This site on the target poses a mixed chemical problem. A greasy patch, built around Phe94, Leu183 and Leu186, lies beside charged residues of both signs: Asp90, Arg179, Glu185 and Glu187. Polar loops and two tyrosines, Tyr194 and Tyr200, complete the surface. A binder has to bury hydrophobic side chains here and still answer the charges around them.

The target is the DUF7691 domain-containing protein from Kitasatospora, and the binder is a 66-residue helical miniprotein. Everything below is computed, not measured: the structures are modelled, and the rankings reflect a model's own confidence in the interface.

Target sequence: MSTSIEHSTGDWAEVLPLFGAGEEPPDRLRPRIDRARDAARRRYSGSGLPLPVPEALEHLIAGHTDSTAEYAGNSYQRALQLLVAECGSDTNTFATFSSPESLYRGLDEQLSAAGVPAELLPCAYLFGGPPEQFPDIPRSVDGYPALGHLPTARAGAVAAAYRAAQDRVDPAYRYELDRLTTLLELEDQSWVSYREDESYPRLTLFFYLG

Starting design: SYDPFRKFRGNFLFLEYLMKEYGLTAAEIVKVLKDIYDSGVEFEDKEEFMEYLEERAREFAEEKGR

A model of the two together, with the target as the first chain:
């Protein structure tokens, strides 16, 4: 098992001010930035990447992603994950796979054949990158680490589409389809009471790959 | 203190375990979480909350005849 998928839910707009917050960030942002710095040092000081993750995090906070270091995108993506993780619920493990792309590409094919629209397919949100409002962060060389996302408001409809299609999916995929669908049902149910909150249209289920 | 309704709801593996162990739907396990939140009980850490949540999930399932 070599690739984890973790998840959290948060308001994507809370992440935006952290990009380019600068040396003197507003008091409201400082605790989040400091926790991200602490996490970068604790978790990734020994990563061996030419651009250390703590340094990549400082680049994001300063508002740039212009390092020419080999594998700089891997460091920037890890730093991005750390910033997003400070702006929502706890991060928790969903699953660990040897090849999540192979699994979810297979699920995409099954669900597409069963009539699920392309925009609702697993790869569209798991591997679709961060919200469009985020700055363009250089990608990892080998695809990991990475960030995926799905608007919380869409989770229920996606889950319903999968439930409607599940009997037409190959039995070999049904266990993993059921787990993904359950995650989406829990997401929908957990946040349905917040539909009137002004942040609700921005609530986002984030997926942390790798 | 730990605010479980805001922070915990993303712990998929534990919630999945409870759903399967006690025969609860996603809506039912979320209702258990909300009832705990509404009760005003406070927790020192995540582990204390998880033990309490499992006990409440078991009780909920027993009340439903499961």
């Amino acid at each position: 098992m070599s690739t984890s998928i973790e998840h959290s839910t948060g308001d994507w707009a809370e992440v935006l001010p952290l990009f380019g917050a600068g040396e003197e960030p507003p008091d409201r942002l400082r605790p989040r930035i400091d926790r991200a710095r602490d996490a970068a040092r604790r978790r990734y000081s020994g990563s061996g990447l030419p651009l250390p993750v703590p340094e990549a995090l400082e680049h994001l906070i300063a508002g740039h992603t212009d390092s020419t270091a080999e594998y700089a995108g891997n460091s920037y993506q890890r730093a991005l994950q750390l910033l997003v993780a400070e702006c929502g619920s706890d991060t928790n493990t969903f699953a660990t796979f040897s090849s999540p792309e192979s699994l979810y590409r297979g699920l995409d094919e099954q669900l597409s054949a069963a009539g699920v629209p392309a925009e609702l397919l697993p790869c569209a949100y798991l591997f679709g990158g961060p919200p469009e409002q985020f700055p363009d962060i250089p990608r990892s060389v080998d695809g990991y680490p990475a960030l995926g996302h799905l608007p919380t408001a869409r989770a229920g409809a996606v889950a319903a589409a999968y439930r409607a299609a599940q009997d037409r999916v190959d039995p070999a995929y049904r266990y993993e389809l059921d787990r993904l669908t359950t995650l989406l049902e829990l997401e929908d149910q957990s946040w349905v009471s917040y539909r009137e909150d002004e942040s609700y249209p921005r609530l986002t289920l984030f997926f942390y790959l790798g | 203190s730990y605010d479980p309704f805001r922070k915990f709801r993303g712990n998929f593996l534990f919630l999945e375990y409870l759903m399967k162990e006690y025969g609860l739907t996603a809506a039912e396990i979320v209702k258990v979480l909300k009832d705990i939140y509404d009760s005003g009980v406070e927790f020192e850490d995540k582990e204390e909350f998880m033990e309490y949540l499992e006990e409440r999930a078991r009780e909920f399932a027993e009340e439903k005849g499961r």

The starting design is the first incumbent. Each mutant is compared with the incumbent of the moment and replaces it only if it is predicted to be better.

## Mutant 1: p.Phe12Arg

Next to the incumbent, the p.Phe12Arg mutant is predicted to bind the target far worse. Phe12, in the binder's helix 2, packs against the target's Phe94, Arg179, Thr182, Leu183 and Leu186. With arginine there, the model finds no pose it trusts. A likely reason is that a positive charge suits neither the greasy patch nor the neighboring target Arg179. The starting design remains the incumbent.

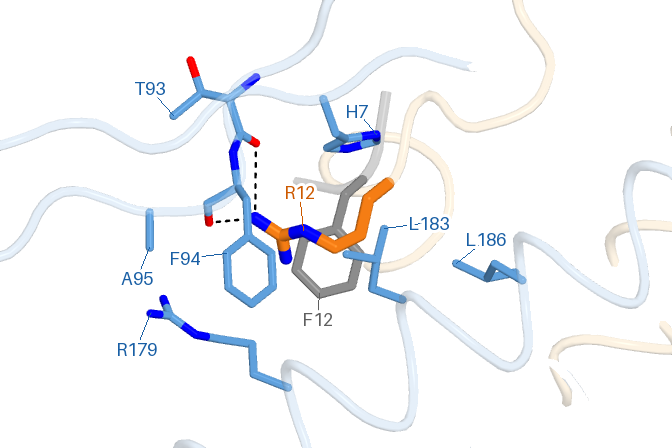
Close-up of p.Phe12Arg, with the old side chain in gray, the new one in orange and target residues including Phe94, Arg179 and Leu183 in blue. In every panel, a dashed line is a polar contact in that particular model; the text counts only contacts that most of the models share.

## Mutant 2: p.Lys46His

With p.Lys46His, the binder is predicted to rank about level with the incumbent. Lys46, in helix 4, makes only marginal contact with the target's Asp90 and Asn92, and His46 makes no lasting contact at all. Presumably little changes because there is little to lose. The mutation is not carried forward.

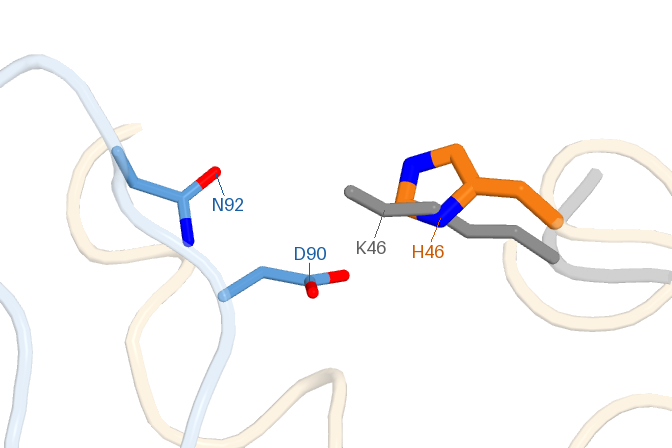
Close-up of p.Lys46His, with target residues Asp90 and Asn92.

## Mutant 3: p.Glu16Ser

What p.Glu16Ser does to predicted binding, relative to the incumbent, is improve it. This is surprising locally: Glu16, in helix 2, forms a salt bridge with the target's Arg179, while Ser16 only grazes Thr182. Elsewhere, the binder's Arg9 gains a salt bridge with Glu187, and its Arg6 hydrogen-bonds to the backbone of Ser199 and packs on Pro201. These gains may compensate, but the contacts at position 16 do not explain the result. This mutant becomes the incumbent.

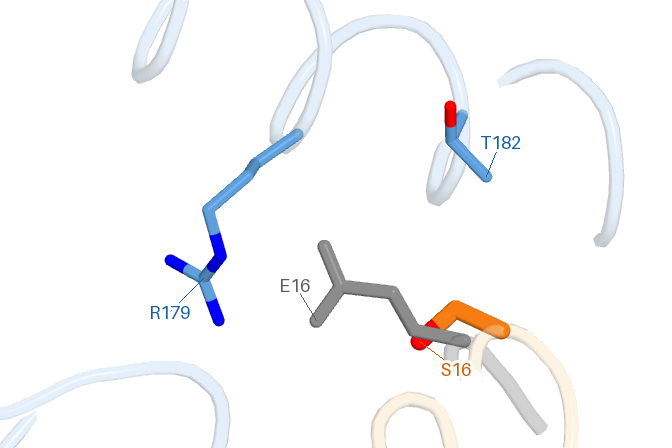
Close-up of p.Glu16Ser, with target residues Arg179 and Thr182.

## Mutant 4: p.Lys7Arg

Assuming the binder acquires p.Lys7Arg, its complex with the target is expected to be more stable. Lys7, in helix 1, hydrogen-bonds to the backbone of the target's Gly88, pairs backbone to backbone with Asp90 and packs on it. Arg7 gives up the Gly88 bond, keeps both Asp90 contacts and adds a salt bridge to that residue, a plausible source of the gain. The cost is a like charge nearby, the target's Arg43. The binder's Arg6 also shifts, now bonding to the backbone of Ala85 and Gly88. This mutant is the new incumbent.

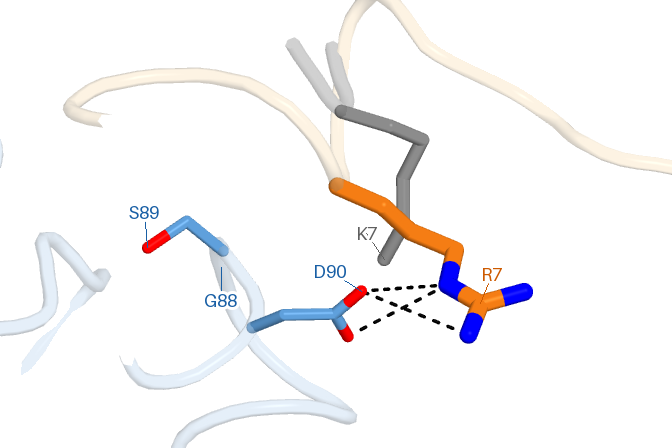
Close-up of p.Lys7Arg, with target residues Gly88, Ser89 and Asp90.

## Mutant 5: p.Asn11Asp

Next to the incumbent, the p.Asn11Asp mutant is predicted to bind the target worse. Asn11, in a loop, both hydrogen-bonds to and packs on the target's Asn92; Asp11 keeps only the packing. The binder's Lys46 picks up a bond to Asn92, but Phe5 loses Tyr200 and Arg6 loses its backbone bonds. The lost polar contacts probably outweigh the new ones. The incumbent stays.

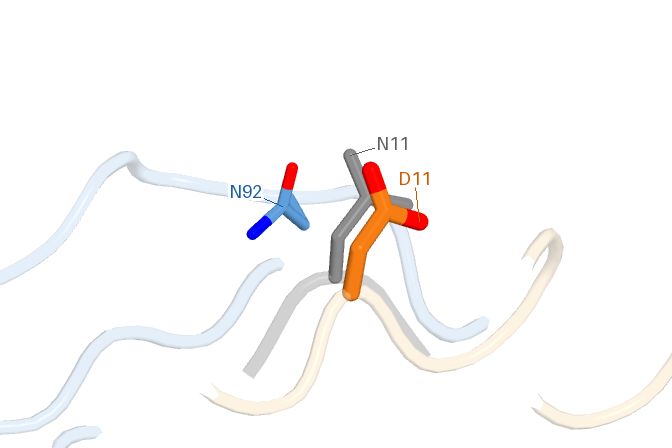
Close-up of p.Asn11Asp, with target residue Asn92.

## Mutant 6: p.Arg6Ala, p.Gly10Ser and p.Ala27Leu

With p.Arg6Ala, p.Gly10Ser and p.Ala27Leu together, the binder likely ranks below the incumbent. Arg6, in helix 1, bonds to the backbone of the target's Ala85 and Gly88, whereas Ala6 merely brushes Ser89. Gly10, in a loop, makes backbone hydrogen bonds to His7 and Asn92; Ser10 bonds to Glu187 instead. In helix 3, Leu27 packs on Gln189 just as Ala27 does. The short alanine cannot replace arginine's polar reach, which may matter, but the three mutations cannot be separated. None is kept.

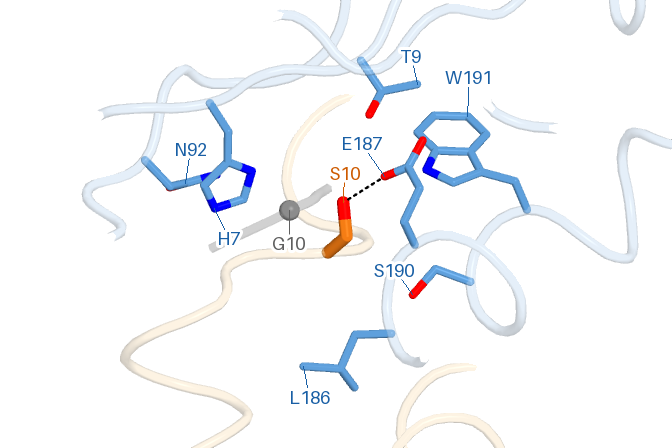
Close-up of p.Gly10Ser, with target residues including His7, Asn92 and Glu187.

## Mutant 7: p.Phe5Ile

What p.Phe5Ile does to predicted binding, relative to the incumbent, is reduce it by a large margin. Phe5, in helix 1, packs against two target tyrosines, Tyr194 and Tyr200, and Ile5 holds neither. A flat aromatic ring probably suits this tyrosine pair better than a smaller, branched side chain. The neighboring Arg6 also loses its contacts with Ala85 and Gly88, while Lys46 gains a salt bridge with Asp90. The incumbent stands.

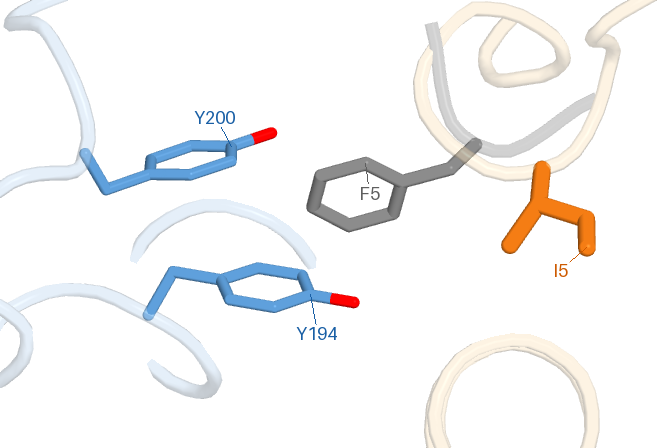
Close-up of p.Phe5Ile, with target residues Tyr194 and Tyr200.

## Mutant 8: p.Arg6Val

Assuming the binder acquires p.Arg6Val, its complex with the target is expected to be far less stable. Here position 6 changes alone. Arg6's bonds to the backbone of Ala85 and Gly88 disappear, and Val6 just skims Ser89, Trp191 and Tyr194. The binder's Phe5 loses Tyr200 as well. Valine has no polar group with which to replace those bonds, a likely part of the cost. The incumbent is unchanged.

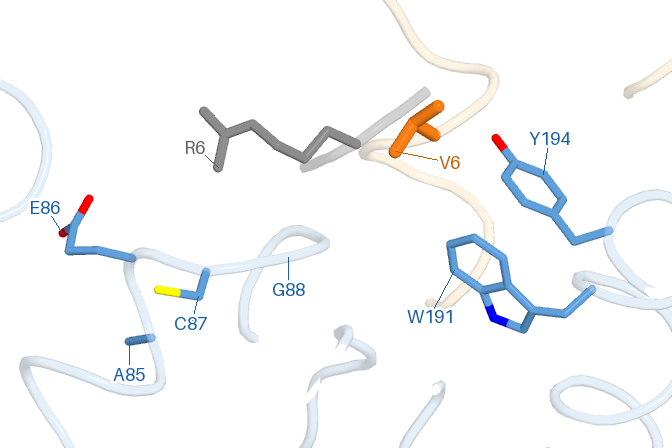
Close-up of p.Arg6Val, with target residues including Ala85, Gly88 and Trp191.

## Mutant 9: p.Arg9Lys, p.Asn11Phe and p.Phe12Leu

Next to the incumbent, the mutant carrying p.Arg9Lys, p.Asn11Phe and p.Phe12Leu is predicted to bind the target far worse. In the incumbent, the loop residue Arg9 is busy: it forms a salt bridge with the target's Glu187, hydrogen-bonds to Tyr200 and packs on Thr9 and Leu203. Asn11 holds Asn92, and Phe12 fills the greasy patch. The model places none of the three replacements with confidence, so no contact explains the drop and no single mutation can be blamed. All three are dropped.

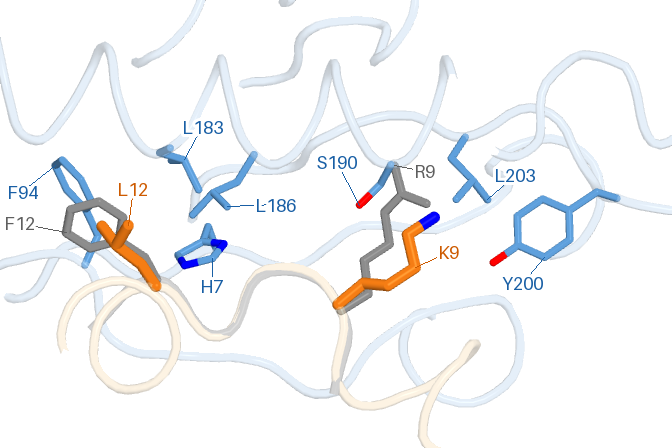
Close-up of p.Arg9Lys and p.Phe12Leu, with target residues including Phe94, Leu183 and Tyr200.

## Mutant 10: p.Arg9Leu, p.Phe12Leu and p.Leu13Thr

With p.Arg9Leu, p.Phe12Leu and p.Leu13Thr, the binder likely ranks far below the incumbent. Leu9 packs on the target's Ser190 but, being uncharged, cannot keep the salt bridge with Glu187. Leu12 still touches Phe94, Arg179, Thr182 and Leu183, as Phe12 does. In helix 2, Thr13 loses Leu13's packing on Thr93. The whole pose also shifts, so the loss at Arg9 is only a suspect. The incumbent stays.

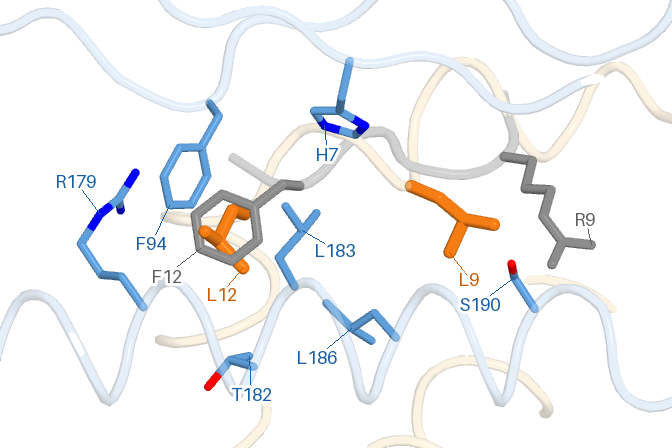
Close-up of p.Phe12Leu and p.Arg9Leu, with target residues including Phe94, Arg179 and Ser190.

## Mutant 11: p.Phe5Asn, p.Phe12Leu and p.Lys34Arg

What p.Phe5Asn, p.Phe12Leu and p.Lys34Arg together do to predicted binding, relative to the incumbent, is reduce it. Asn5 scarcely meets Tyr194 and Tyr200, where Phe5 packs firmly; a small polar side chain is a poor stand-in for a ring. Leu12 again keeps its predecessor's contacts. In helix 3, Arg34 retains Lys34's packing on Ser193 and Tyr194 and adds hydrogen bonds to Ser193. Whatever that addition is worth, it does not rescue the combination, which is set aside.

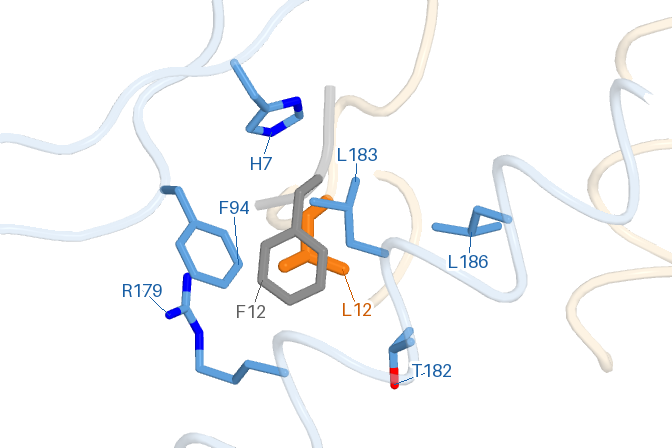
Close-up of p.Phe12Leu, with target residues including Phe94, Arg179 and Leu183.

## Mutant 12: p.Arg6Lys, p.Leu13Ile and p.Tyr52Glu

Assuming the binder acquires p.Arg6Lys, p.Leu13Ile and p.Tyr52Glu, its complex with the target is expected to be less stable. Lys6 keeps the positive charge but loses the bonds to the backbone of Ala85 and Gly88, and it sits near the target's Arg32, a like charge. Ile13 packs on Thr93 as Leu13 does, and position 52, in helix 4, has no lasting contact before or after. The contacts therefore point toward position 6, without proving it. The incumbent holds.

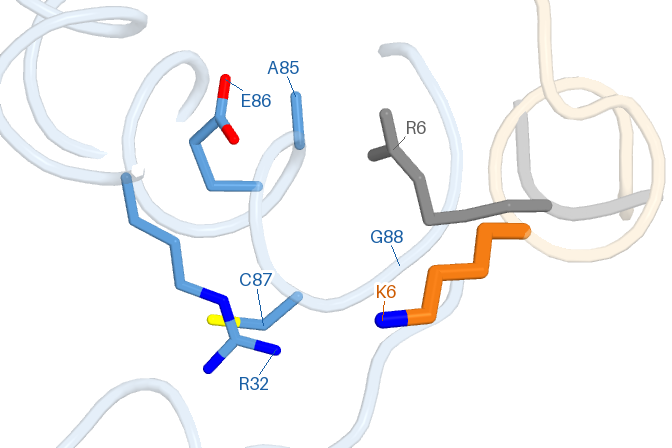
Close-up of p.Arg6Lys, with target residues including Arg32, Ala85 and Gly88.

## Mutant 13: p.Phe5Leu, p.Arg6Ile and p.Arg7Glu

Next to the incumbent, the mutant with p.Phe5Leu, p.Arg6Ile and p.Arg7Glu is predicted to bind the target far worse. Leu5 and Ile6 hold no lasting contact with the target, so the packing on the tyrosines and the bonds to Ala85 and Gly88 both go. Glu7 replaces a salt bridge to Asp90 with a negative charge facing a negative charge, which probably hurts. The three effects remain entangled, and none of the mutations is kept.

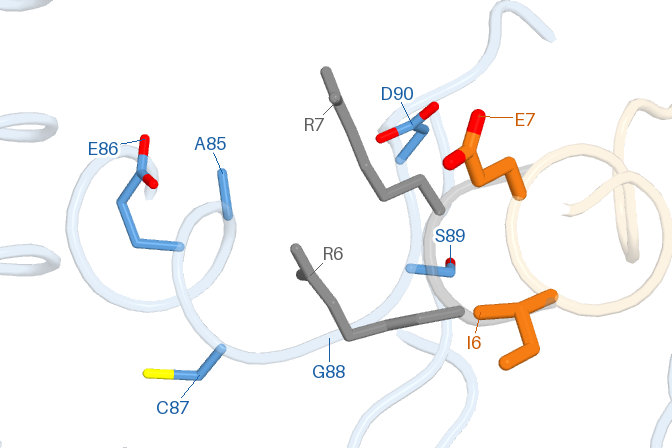
Close-up of p.Arg6Ile and p.Arg7Glu, with target residues including Ala85, Gly88 and Asp90.

## Mutant 14: p.Tyr2Phe, p.Gly10Leu and p.Phe12His

With p.Tyr2Phe, p.Gly10Leu and p.Phe12His, the binder likely ranks far below the incumbent. Phe2, in the loop before helix 1, packs on the target's Gly10. The binder's Leu10 loses the backbone bonds to His7 and Asn92 and only grazes Asn92. His12 keeps Phe94 but loses Arg179, Thr182 and Leu183, perhaps because it is smaller and more polar than phenylalanine. The pose shifts too, so the blame stays shared. The incumbent remains.

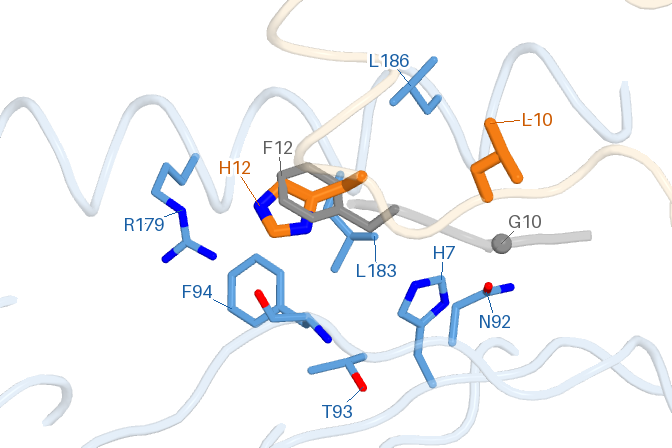
Close-up of p.Phe12His and p.Gly10Leu, with target residues including His7, Asn92 and Phe94.

## Mutant 15: p.Phe12Tyr, p.Ile29Phe and p.Tyr37Arg

What p.Phe12Tyr, p.Ile29Phe and p.Tyr37Arg together do to predicted binding, relative to the incumbent, is reduce it greatly. Tyr12 still packs on Phe94, Thr182 and Leu183 but not on Arg179; its added hydroxyl may fit poorly in a greasy setting. In helix 3, Phe29 touches Leu186 as lightly as Ile29 does, and Arg37 packs on Tyr194 more firmly than Tyr37. These modest changes do not fully account for so large a drop. The incumbent is retained.

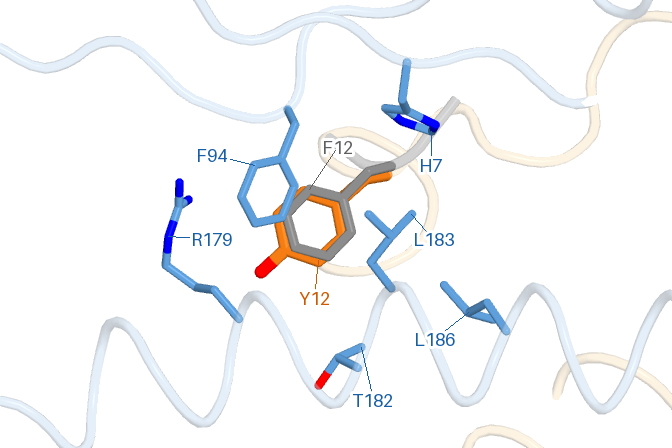
Close-up of p.Phe12Tyr, with target residues including Phe94, Arg179 and Leu183.

## Mutant 16: p.Gly10His, p.Asn11Asp and p.Ser16Glu

Assuming the binder acquires p.Gly10His, p.Asn11Asp and p.Ser16Glu, its complex with the target is expected to be more stable. His10 keeps the backbone bond to the target's His7, hydrogen-bonds to Ser190 and to the backbone of Leu186, and packs on Leu186 and Glu187. Asp11 packs on Asn92 without the hydrogen bond, and Glu16 restores the salt bridge with Arg179. Arg6 loses its Ala85 and Gly88 contacts. The polar, aromatic histidine may contribute much of the gain, but the three mutations are not tested apart. This mutant becomes the incumbent.

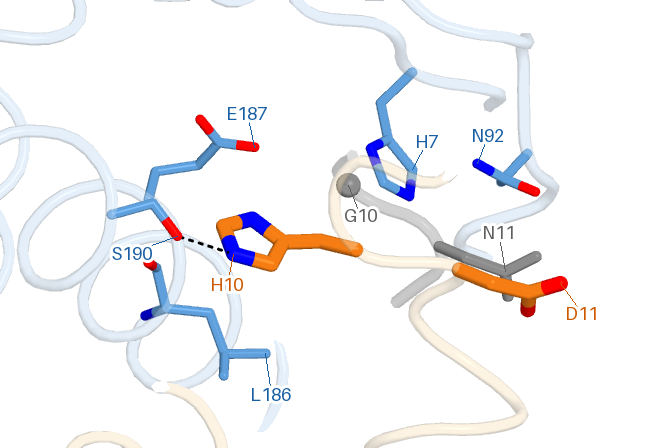
Close-up of p.Gly10His and p.Asn11Asp, with target residues including Asn92, Leu186, Glu187 and Ser190.

## The overall best

The last mutant is the best design overall, and it is predicted to bind far better than the starting design. It differs from the start by p.Lys7Arg, p.Gly10His and p.Asn11Asp; position 16 is glutamate again.

Final design: SYDPFRRFRHDFLFLEYLMKEYGLTAAEIVKVLKDIYDSGVEFEDKEEFMEYLEERAREFAEEKGR

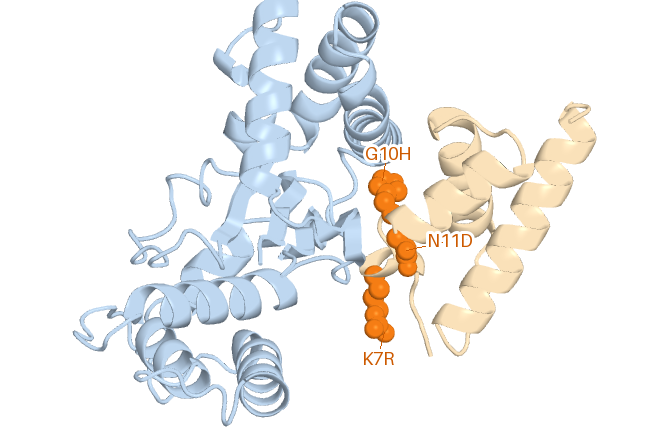
The whole final complex, with the target in pale blue, the binder in pale orange and the side chains that differ from the start as orange spheres.

## What this target wants from a binder

The predictions favor an aromatic anchor at each end of the contact. Position 5 wants phenylalanine against Tyr194 and Tyr200: isoleucine alone costs a great deal, and leucine and asparagine appear only in losing combinations. Position 12 wants phenylalanine in the patch around Phe94 and Leu183. Arginine alone is strongly disfavored there; leucine, histidine and tyrosine also lose, though always in company, and leucine does so even with its contacts intact.

Charge should complement the target's. Position 7 favors arginine, facing Asp90; glutamate there belongs to a heavily losing combination. Position 9 appears to want arginine for Glu187, although lysine and leucine are tried only alongside other mutations. At position 6, arginine is the safe choice, since valine alone is costly. Yet the final design shows no lasting contact from Arg6, so its hydrogen bonds cannot be the whole story.

Some lessons depend on context. Histidine at position 10 looks promising beside Leu186, Glu187 and Ser190, while serine and leucine sit in losing combinations. Aspartate at position 11 is unfavorable alone but present in the best design. At position 16, serine beats glutamate early on, yet glutamate returns in the best design, so the salt bridge with Arg179 seems useful but not essential. Position 46 tolerates histidine and offers little leverage.

Above all, the predictions advise against putting positive charge into the greasy patch, negative charge opposite Asp90, or a small or branched side chain where Phe5 meets the tyrosines.